# Shaping a minibinder against RfaH

An arginine, able to donate several hydrogen bonds, stands at the edge of a largely hydrophobic patch on the transcriptional activator RfaH from Paracoccaceae. A 64-residue minibinder covers this site with its second and third helices and the loop between them. All structures and changes in binding here are predictions, and none has been measured.

Target sequence: MRDIAKNQPLPKDWYILLCKPNQNQIAERHLARMPVEIFMPYHMVSVRVGGQFRLQRRPLFAGYFFVGGKACDMPWRRIRTTPGISQVLGSVTHGPSKVPREVVEGLVHRCDADGMLVSYQDLSVGDRIKIKSGPFAEFVSRVEKIGEDARIHALLDFMGAQRRVAVDAGHVTKLD

Starting binder: QKEEYKEFKELLKDVIEMLEKNDKKLAKKLKKILQKKILTSSPEFVSLFFKLYIFVFIFLIKNQ

Computed backbone of the complex, before any changes:
């Protein structure tokens, strides 16, 4: 039933792998050598570092990966023995459980090429930023403070006077 | 935002009730809601909805 005018890739299926504690990086390195697609979404979390808050990149689902590929070509034996992987989510009787493709690929659409949910960047106090929206759009400023709620407090020069503004991290762009 | 967070809390109440009643349509209903919200919601809200969906998905698999 497929309409094939030329070579078209078959749809991939998505599955969930569970990692051993704190072994996401080890598992990811080994999985990257396999003929599978890996998706590990990240988001930014405000964390306290040295008495100040900063945005830090963290996995959206600590301890879980999405792995994709054609169901008949999945190297399950190799995956299950991968360092850092504790199990493939599924049942003994039915095998690995498929996550609906629409759900996983919808999240992929909201992420950049590195798996980060769009509109966040790594920011620290002192970074130069450009405001992307609102009354101060296109202004360049420096991060003065990062709040617990991931709000960015910056000082900008507007019409000869300094103004302190608070903006969402998704509404700024980090400059060099 | 704050309004999206309130919406998420109401959805969470509904999900807990459906889990308690062992409603077999829960995963399908959540999938439809997530598909609608992924395209129109802030990144923070997308992460909350997706976490809820994946939590339910994993819970249902482990409790088969």
């Amino acid at each position: 039933m497929r309409d094939i005018a030329k070579n078209q890739p078959l749809p991939k299926d998505w599955y969930i792998l569970l990692c051993k504690p704190n072994q996401n990086q080890i598992a990811e390195r080994h999985l990257a050598r396999m003929p599978v697609e890996i998706f590990m979404p990240y988001h930014m979390v405000s964390v306290r570092v040295g008495g100040q808050f900063r945005l830090q990149r963290r996995p959206l689902f600590a301890g879980y990966f999405f792995v994709g590929g054609k169901a008949c070509d999945m190297p399950w034996r190799r995956i299950r023995t991968t360092p850092g992987i504790s199990q493939v989510l599924g049942s003994v009787t039915h095998g690995p459980s498929k996550v609906p493709r629409e759900v996983v690929e919808g999240l992929v659409h909201r992420c950049d090429a590195d798996g980060m949910l769009v509109s966040y960047q790594d920011l620290s106090v002192g970074d130069r930023i450009k405001i992307k929206s609102g009354p101060f759009a296109e202004f360049v400023s420096r991060v003065e403070k990062i709040g617990e709620d991931a709000r960015i407090h910056a000082l900008l020069d507007f019409m000869g006077a300094q103004r302190r503004v608070a903006v969402d991290a998704g509404h700024v762009t980090k400059l060099d | 935002q704050k309004e999206e967070y309130k919406e998420f809390k109401e959805l969470l109440k509904d999900v807990i009730e459906m889990l308690e009643k062992n409603d077999k349509k829960l995963a399908k209903k959540l999938k439809k809601i997530l598909q609608k919200k992924i395209l129109t919601s802030s990144p923070e809200f997308v992460s909350l909805f997706f976490k809820l969906y994946i939590f339910v998905f994993i819970f249902l698999i482990k409790n088969q």

Substitutions are always in the binder, and the residues they touch belong to the target. Each mutant is made from the running best and compared with it.

## Helix 2 and the end of helix 3

Q: Ile61, late in helix 3, rests against Leu89, Gly90 and Ser97. What does I61A do?

A: Predicted affinity is essentially unchanged, so the starting design stays. The mutant cannot be placed reliably, which leaves the result hard to interpret.

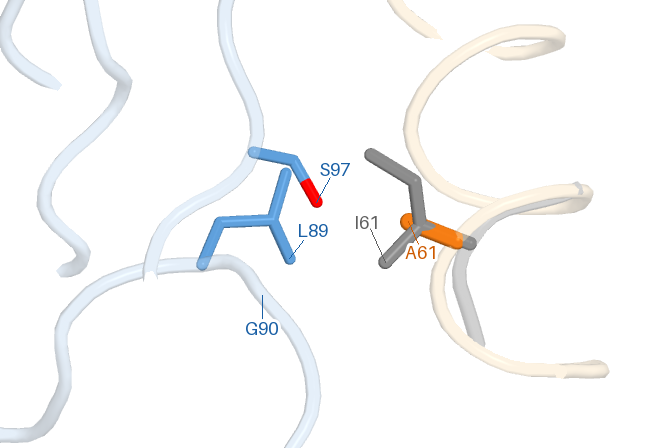
I61A laid onto the earlier pose, with the old side chain gray, the new one orange and target Leu89, Gly90 and Ser97 blue. Throughout, dashed lines are the polar contacts of just the one model drawn; the text follows the consensus of the predictions, so the two can differ.

Q: Leu26, in helix 2, has no steady contact with the target. Does L26G matter?

A: Predicted affinity increases greatly, and this becomes the running best. Gly26 makes no steady contact either, but the pose shifts. Binder Lys31 loses its salt bridge to Glu102, while binder Lys36 gains one to Glu148. Binder Gln35 reaches Val103, and binder Ile38 trades Gly106 for Leu107. The effect is presumably indirect, with glycine perhaps letting the helix settle differently.

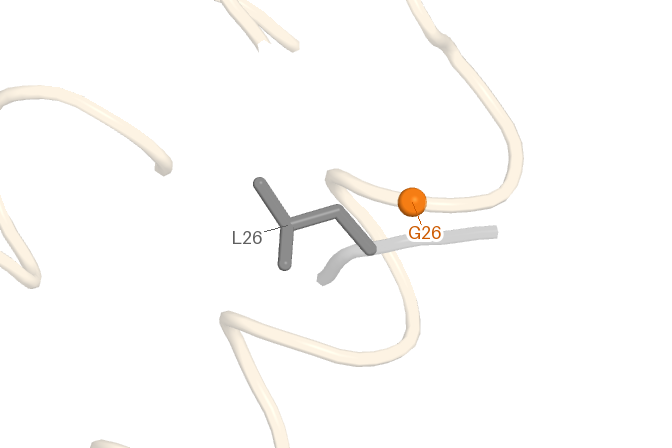
L26G, with no target residue close enough to be drawn.

Q: In helix 3, Phe57 covers Ile16, Leu89 and Ser97 through Val99, while Ile61 touches Leu89 through Ser91 and Ser97. What follows from F57M with I61A?

A: The pair is predicted to improve binding and is carried forward. Met57 only grazes the target and Ala61 keeps Gly90, but binder Phe50 gains Ile16 and binder Ile58 gains Leu89. Less bulk may let the helix seat better. The earlier I61A mutant lacked Gly26, so the credit cannot be divided.

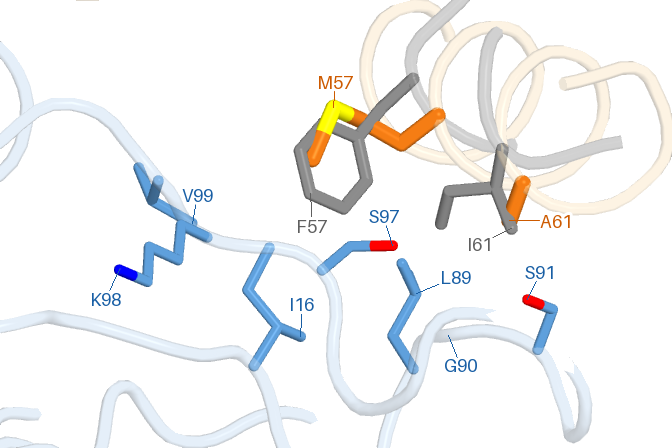
F57M and I61A near target Ile16, Leu89, Gly90 and Val99.

## The middle of helix 3 and the turn before it

Q: Phe50, in helix 3, lies among Ile16, Phe61, Tyr64 and Phe66, and Gln64, in the tail, hydrogen-bonds to His94. How do F50L and Q64Y fare?

A: They underperform badly in silico. Leu50 retains only Phe61 and Phe66, and Tyr64 on the binder loses the hydrogen bond. Leucine probably underfills the aromatic patch, though either substitution could be responsible.

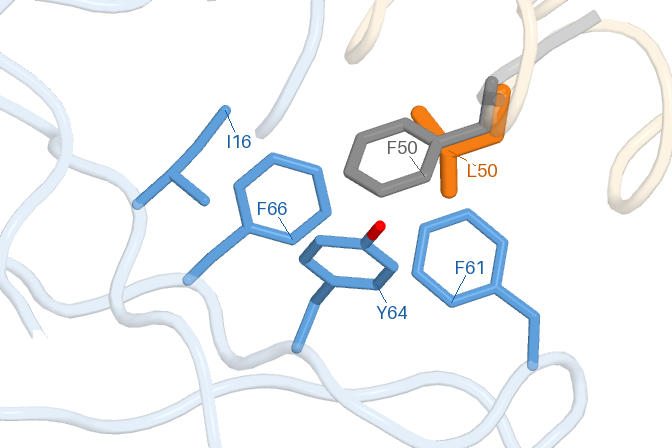
F50L with target Ile16, Phe61, Tyr64 and Phe66.

Q: Thr40, ending helix 2, brushes Arg110, Tyr120, Gln121 and Glu148. What about T40N?

A: Predicted affinity decreases. Asn40 brushes only Arg110, and binder Leu39 loses a backbone hydrogen bond to Tyr120. Threonine's branched side chain may help position this turn.

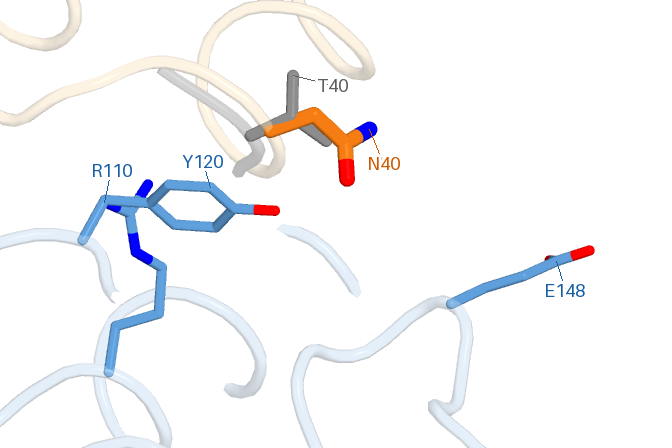
T40N near target Arg110, Tyr120 and Glu148.

Q: Loop residue Ser42 skims Arg110 and Gln121, and Ile54, in helix 3, sits against Ile16 and Tyr64. What happens with S42V and I54R?

A: Together they are predicted to impair binding severely. Val42 meets Gln121, and Arg54 hydrogen-bonds to Tyr64 but leaves Ile16. Binder Leu39 also loses Leu107. A charge may suit this hydrophobic spot poorly, although valine could share the blame.

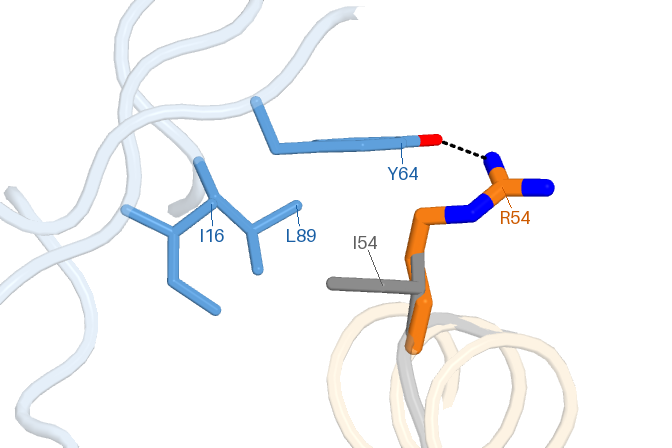
I54R with target Ile16, Tyr64 and Leu89.

Q: Ile38, in helix 2, touches Leu107 while its backbone hydrogen-bonds to Arg110, and Pro43, in the loop, rests on Leu117 and Ser119. Where do I38W and P43I lead?

A: Predicted affinity falls steeply, and no dependable pose emerges. Tryptophan may be too large beside Leu107, but this mutant cannot separate the substitutions.

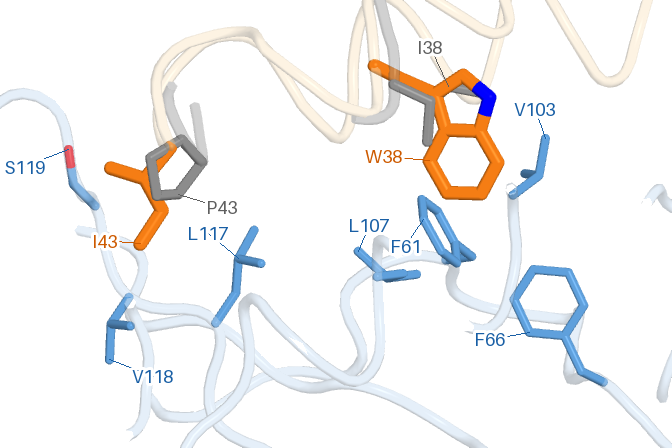
I38W and P43I near target Val103, Leu107, Leu117 and Ser119.

## Helix 2 and the connecting loop

Q: Gln35, in helix 2, lies against Pro100 and Val103. How does Q35F compare?

A: It underperforms by a wide margin in silico. Phe35 trades Pro100 for Glu102, binder Leu39 loses Val103 and Leu107, and binder Ile54 loses Tyr64. The rigid ring probably pushes its neighbours out of place.

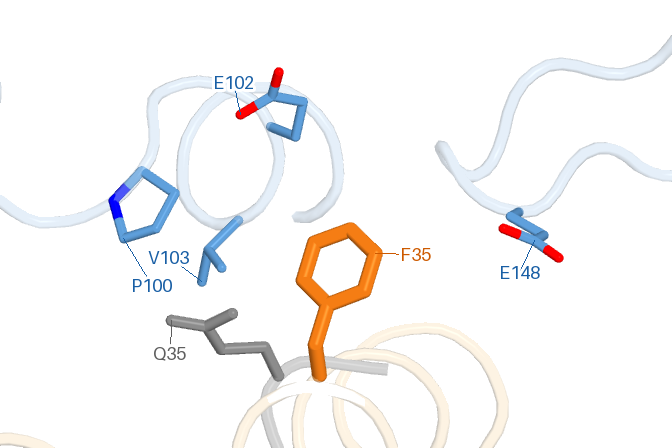
Q35F with target Pro100, Glu102, Val103 and Glu148.

Q: The backbone of loop residue Ser41 hydrogen-bonds to Arg110, and Val46, in helix 3, touches Leu60, Phe61 and Leu117. What do S41Y and V46M bring?

A: Predicted affinity holds about level, and neither is kept. Tyr41 preserves the bond, which needs no particular side chain, and Met46 exchanges Phe61 for Arg110. Binder Ile38 and Leu39 lose backbone hydrogen bonds, so gains and losses may cancel.

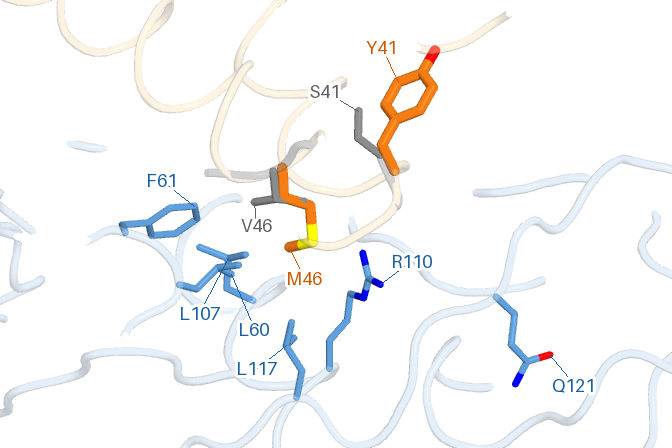
S41Y and V46M near target Leu60, Phe61, Arg110 and Leu117.

Q: Ile38 still contacts Leu107 and Arg110. What does I38Q do alone?

A: It is predicted to impair binding greatly, and the pose becomes uncertain. Glutamine offers the same backbone to Arg110, so the likely loss is isoleucine's compact, nonpolar fit against Leu107.

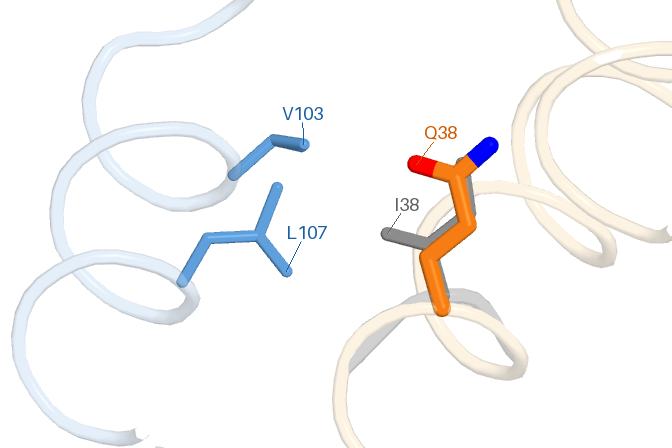
I38Q laid onto the earlier pose, near target Val103 and Leu107.

Q: With Ile38 against Leu107 and Ala61 against Gly90, what comes of I38R and A61K?

A: Predicted affinity decreases sharply, with no trustworthy placement. Both put long, charged side chains where nonpolar ones sat. The glutamine result makes position 38 a suspect, without clearing Lys61.

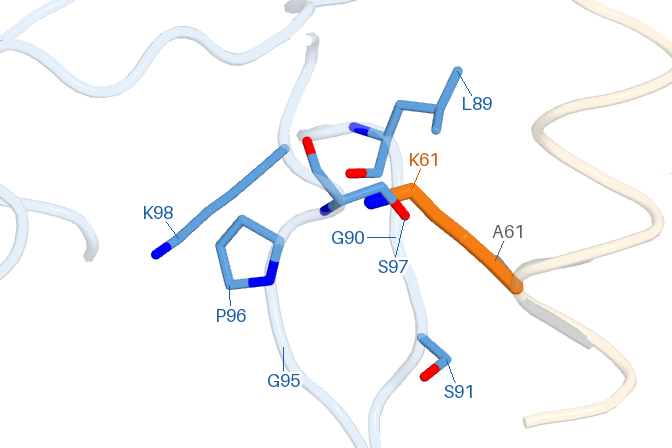
A61K laid onto the earlier pose, near target Leu89, Gly90, Ser91 and Ser97.

## The loop and its flanking helices

Q: Pro43 touches Leu117 and Ser119, and Ile58, in helix 3, touches Leu89. What is the effect of P43I with I58K?

A: This mutant strongly outperforms in silico and becomes the running best. Ile43 adds Val118, while Lys58 keeps Leu89 and hydrogen-bonds to Tyr64, though binder Phe50 loses Ile16. Isoleucine may extend the nonpolar surface, and lysine can offer both a hydrocarbon stem and a polar tip. Neither is isolated, but the result suggests that tryptophan was the trouble in the earlier P43I pair.

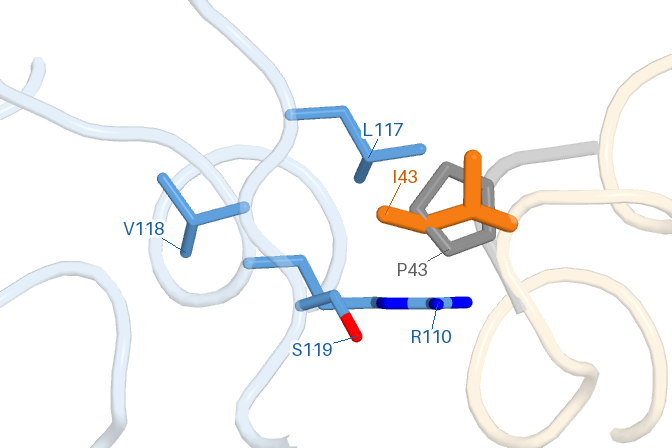
P43I with target Arg110, Leu117, Val118 and Ser119.

Q: In helix 3, Tyr53 lightly touches Ile16, Val99 and Pro100, and Ile54 lies against Ile16 and Tyr64. How about Y53M with I54Q?

A: A large drop in affinity is predicted, and the pose is unreliable. As with arginine, a polar residue at 54 may fit poorly beside Ile16, but both mutants carry a second substitution.

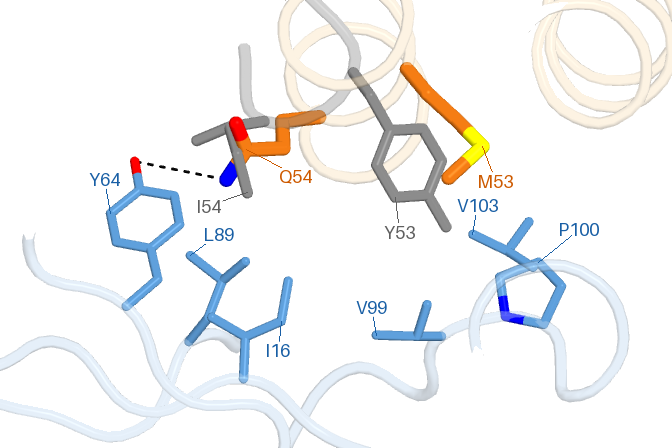
Y53M and I54Q near target Ile16, Tyr64, Val99 and Pro100.

Q: Leu39, in helix 2, spans Val103, Gly106 and Leu107, and Val46 meets Leu60 and Phe61. What results from L39K and V46H?

A: The pair is predicted to impair binding heavily, and no convincing complex forms in the model. Either substitution could force a polar group against hydrophobic surface, away from water.

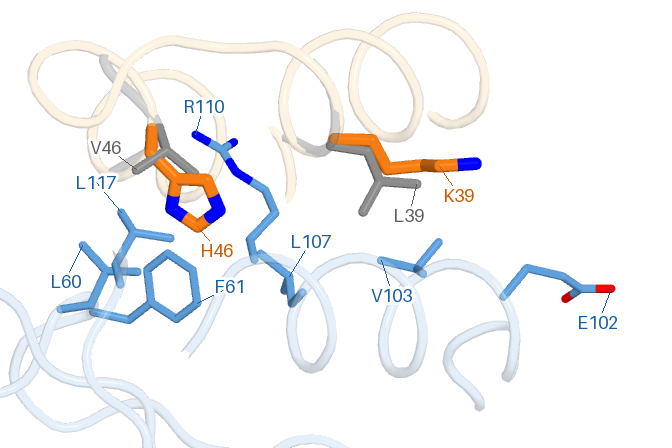
L39K and V46H laid onto the earlier pose, near target Leu60, Phe61, Val103 and Leu107.

Q: Ile38 touches Leu107, and both it and Ser41 hydrogen-bond to Arg110 through the backbone. What do I38Y and S41D do?

A: They underperform markedly in silico, without a settled pose. Aspartate could in principle pair with arginine, but no benefit shows. Tyrosine, like tryptophan, may be too bulky at 38, though its effect is not isolated.

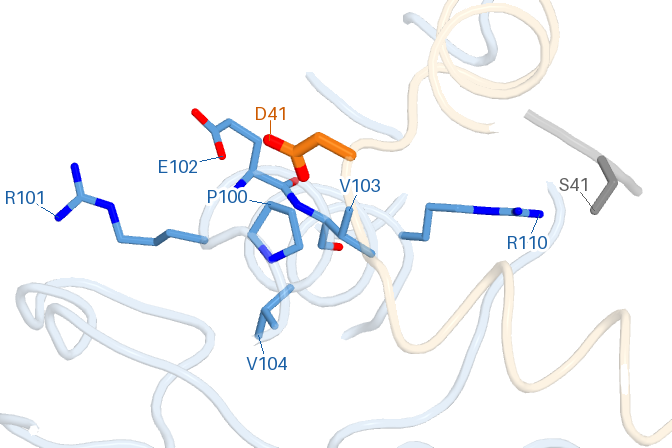
S41D laid onto the earlier pose, with target Pro100 through Val104 and Arg110.

Q: Ser42 makes only glancing contact with Arg110. What does S42H change?

A: Predicted affinity decreases, although His42 gains contact with Gln121, as valine did. The contacts do not explain the loss; the loop may simply prefer a small residue.

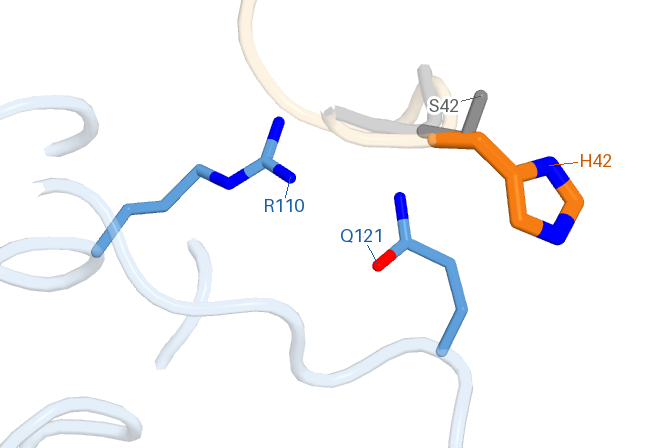
S42H with target Arg110 and Gln121.

## The whole interface

The overall best carries L26G, P43I, F57M, I58K and I61A. It far outperforms the starting design in silico, and its interface is predicted with confidence.

Final binder: QKEEYKEFKELLKDVIEMLEKNDKKGAKKLKKILQKKILTSSIEFVSLFFKLYIFVMKFLAKNQ

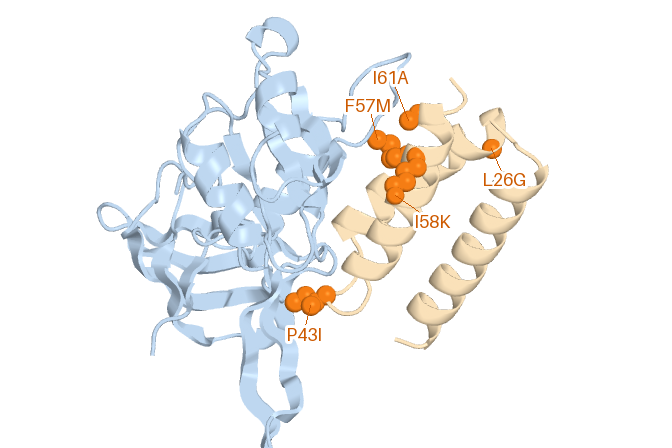
The final complex, with the target pale blue, the binder pale orange and the side chains that differ from the start as orange spheres.

The predictions favor a nonpolar core: binder Ile38 and Leu39 against target Leu107, Val46 against Leu60 and Phe61, aromatic Phe50 among Phe61, Tyr64 and Phe66, and Ile54 against Ile16 and Tyr64. Only position 38 was tested alone, so the others are less certain. Target Arg110 is met by the binder's backbone at 38 and 41.

Around that core, the predictions favor keeping binder Gln35, Thr40 and Ser42. They also favor glycine at 26, Ile43 together with Lys58, and Met57 together with Ala61. They argue against rings at 35 and 42, against polar or bulky replacements at 38 and, more tentatively, against polar or charged side chains at 39, 46 and 54.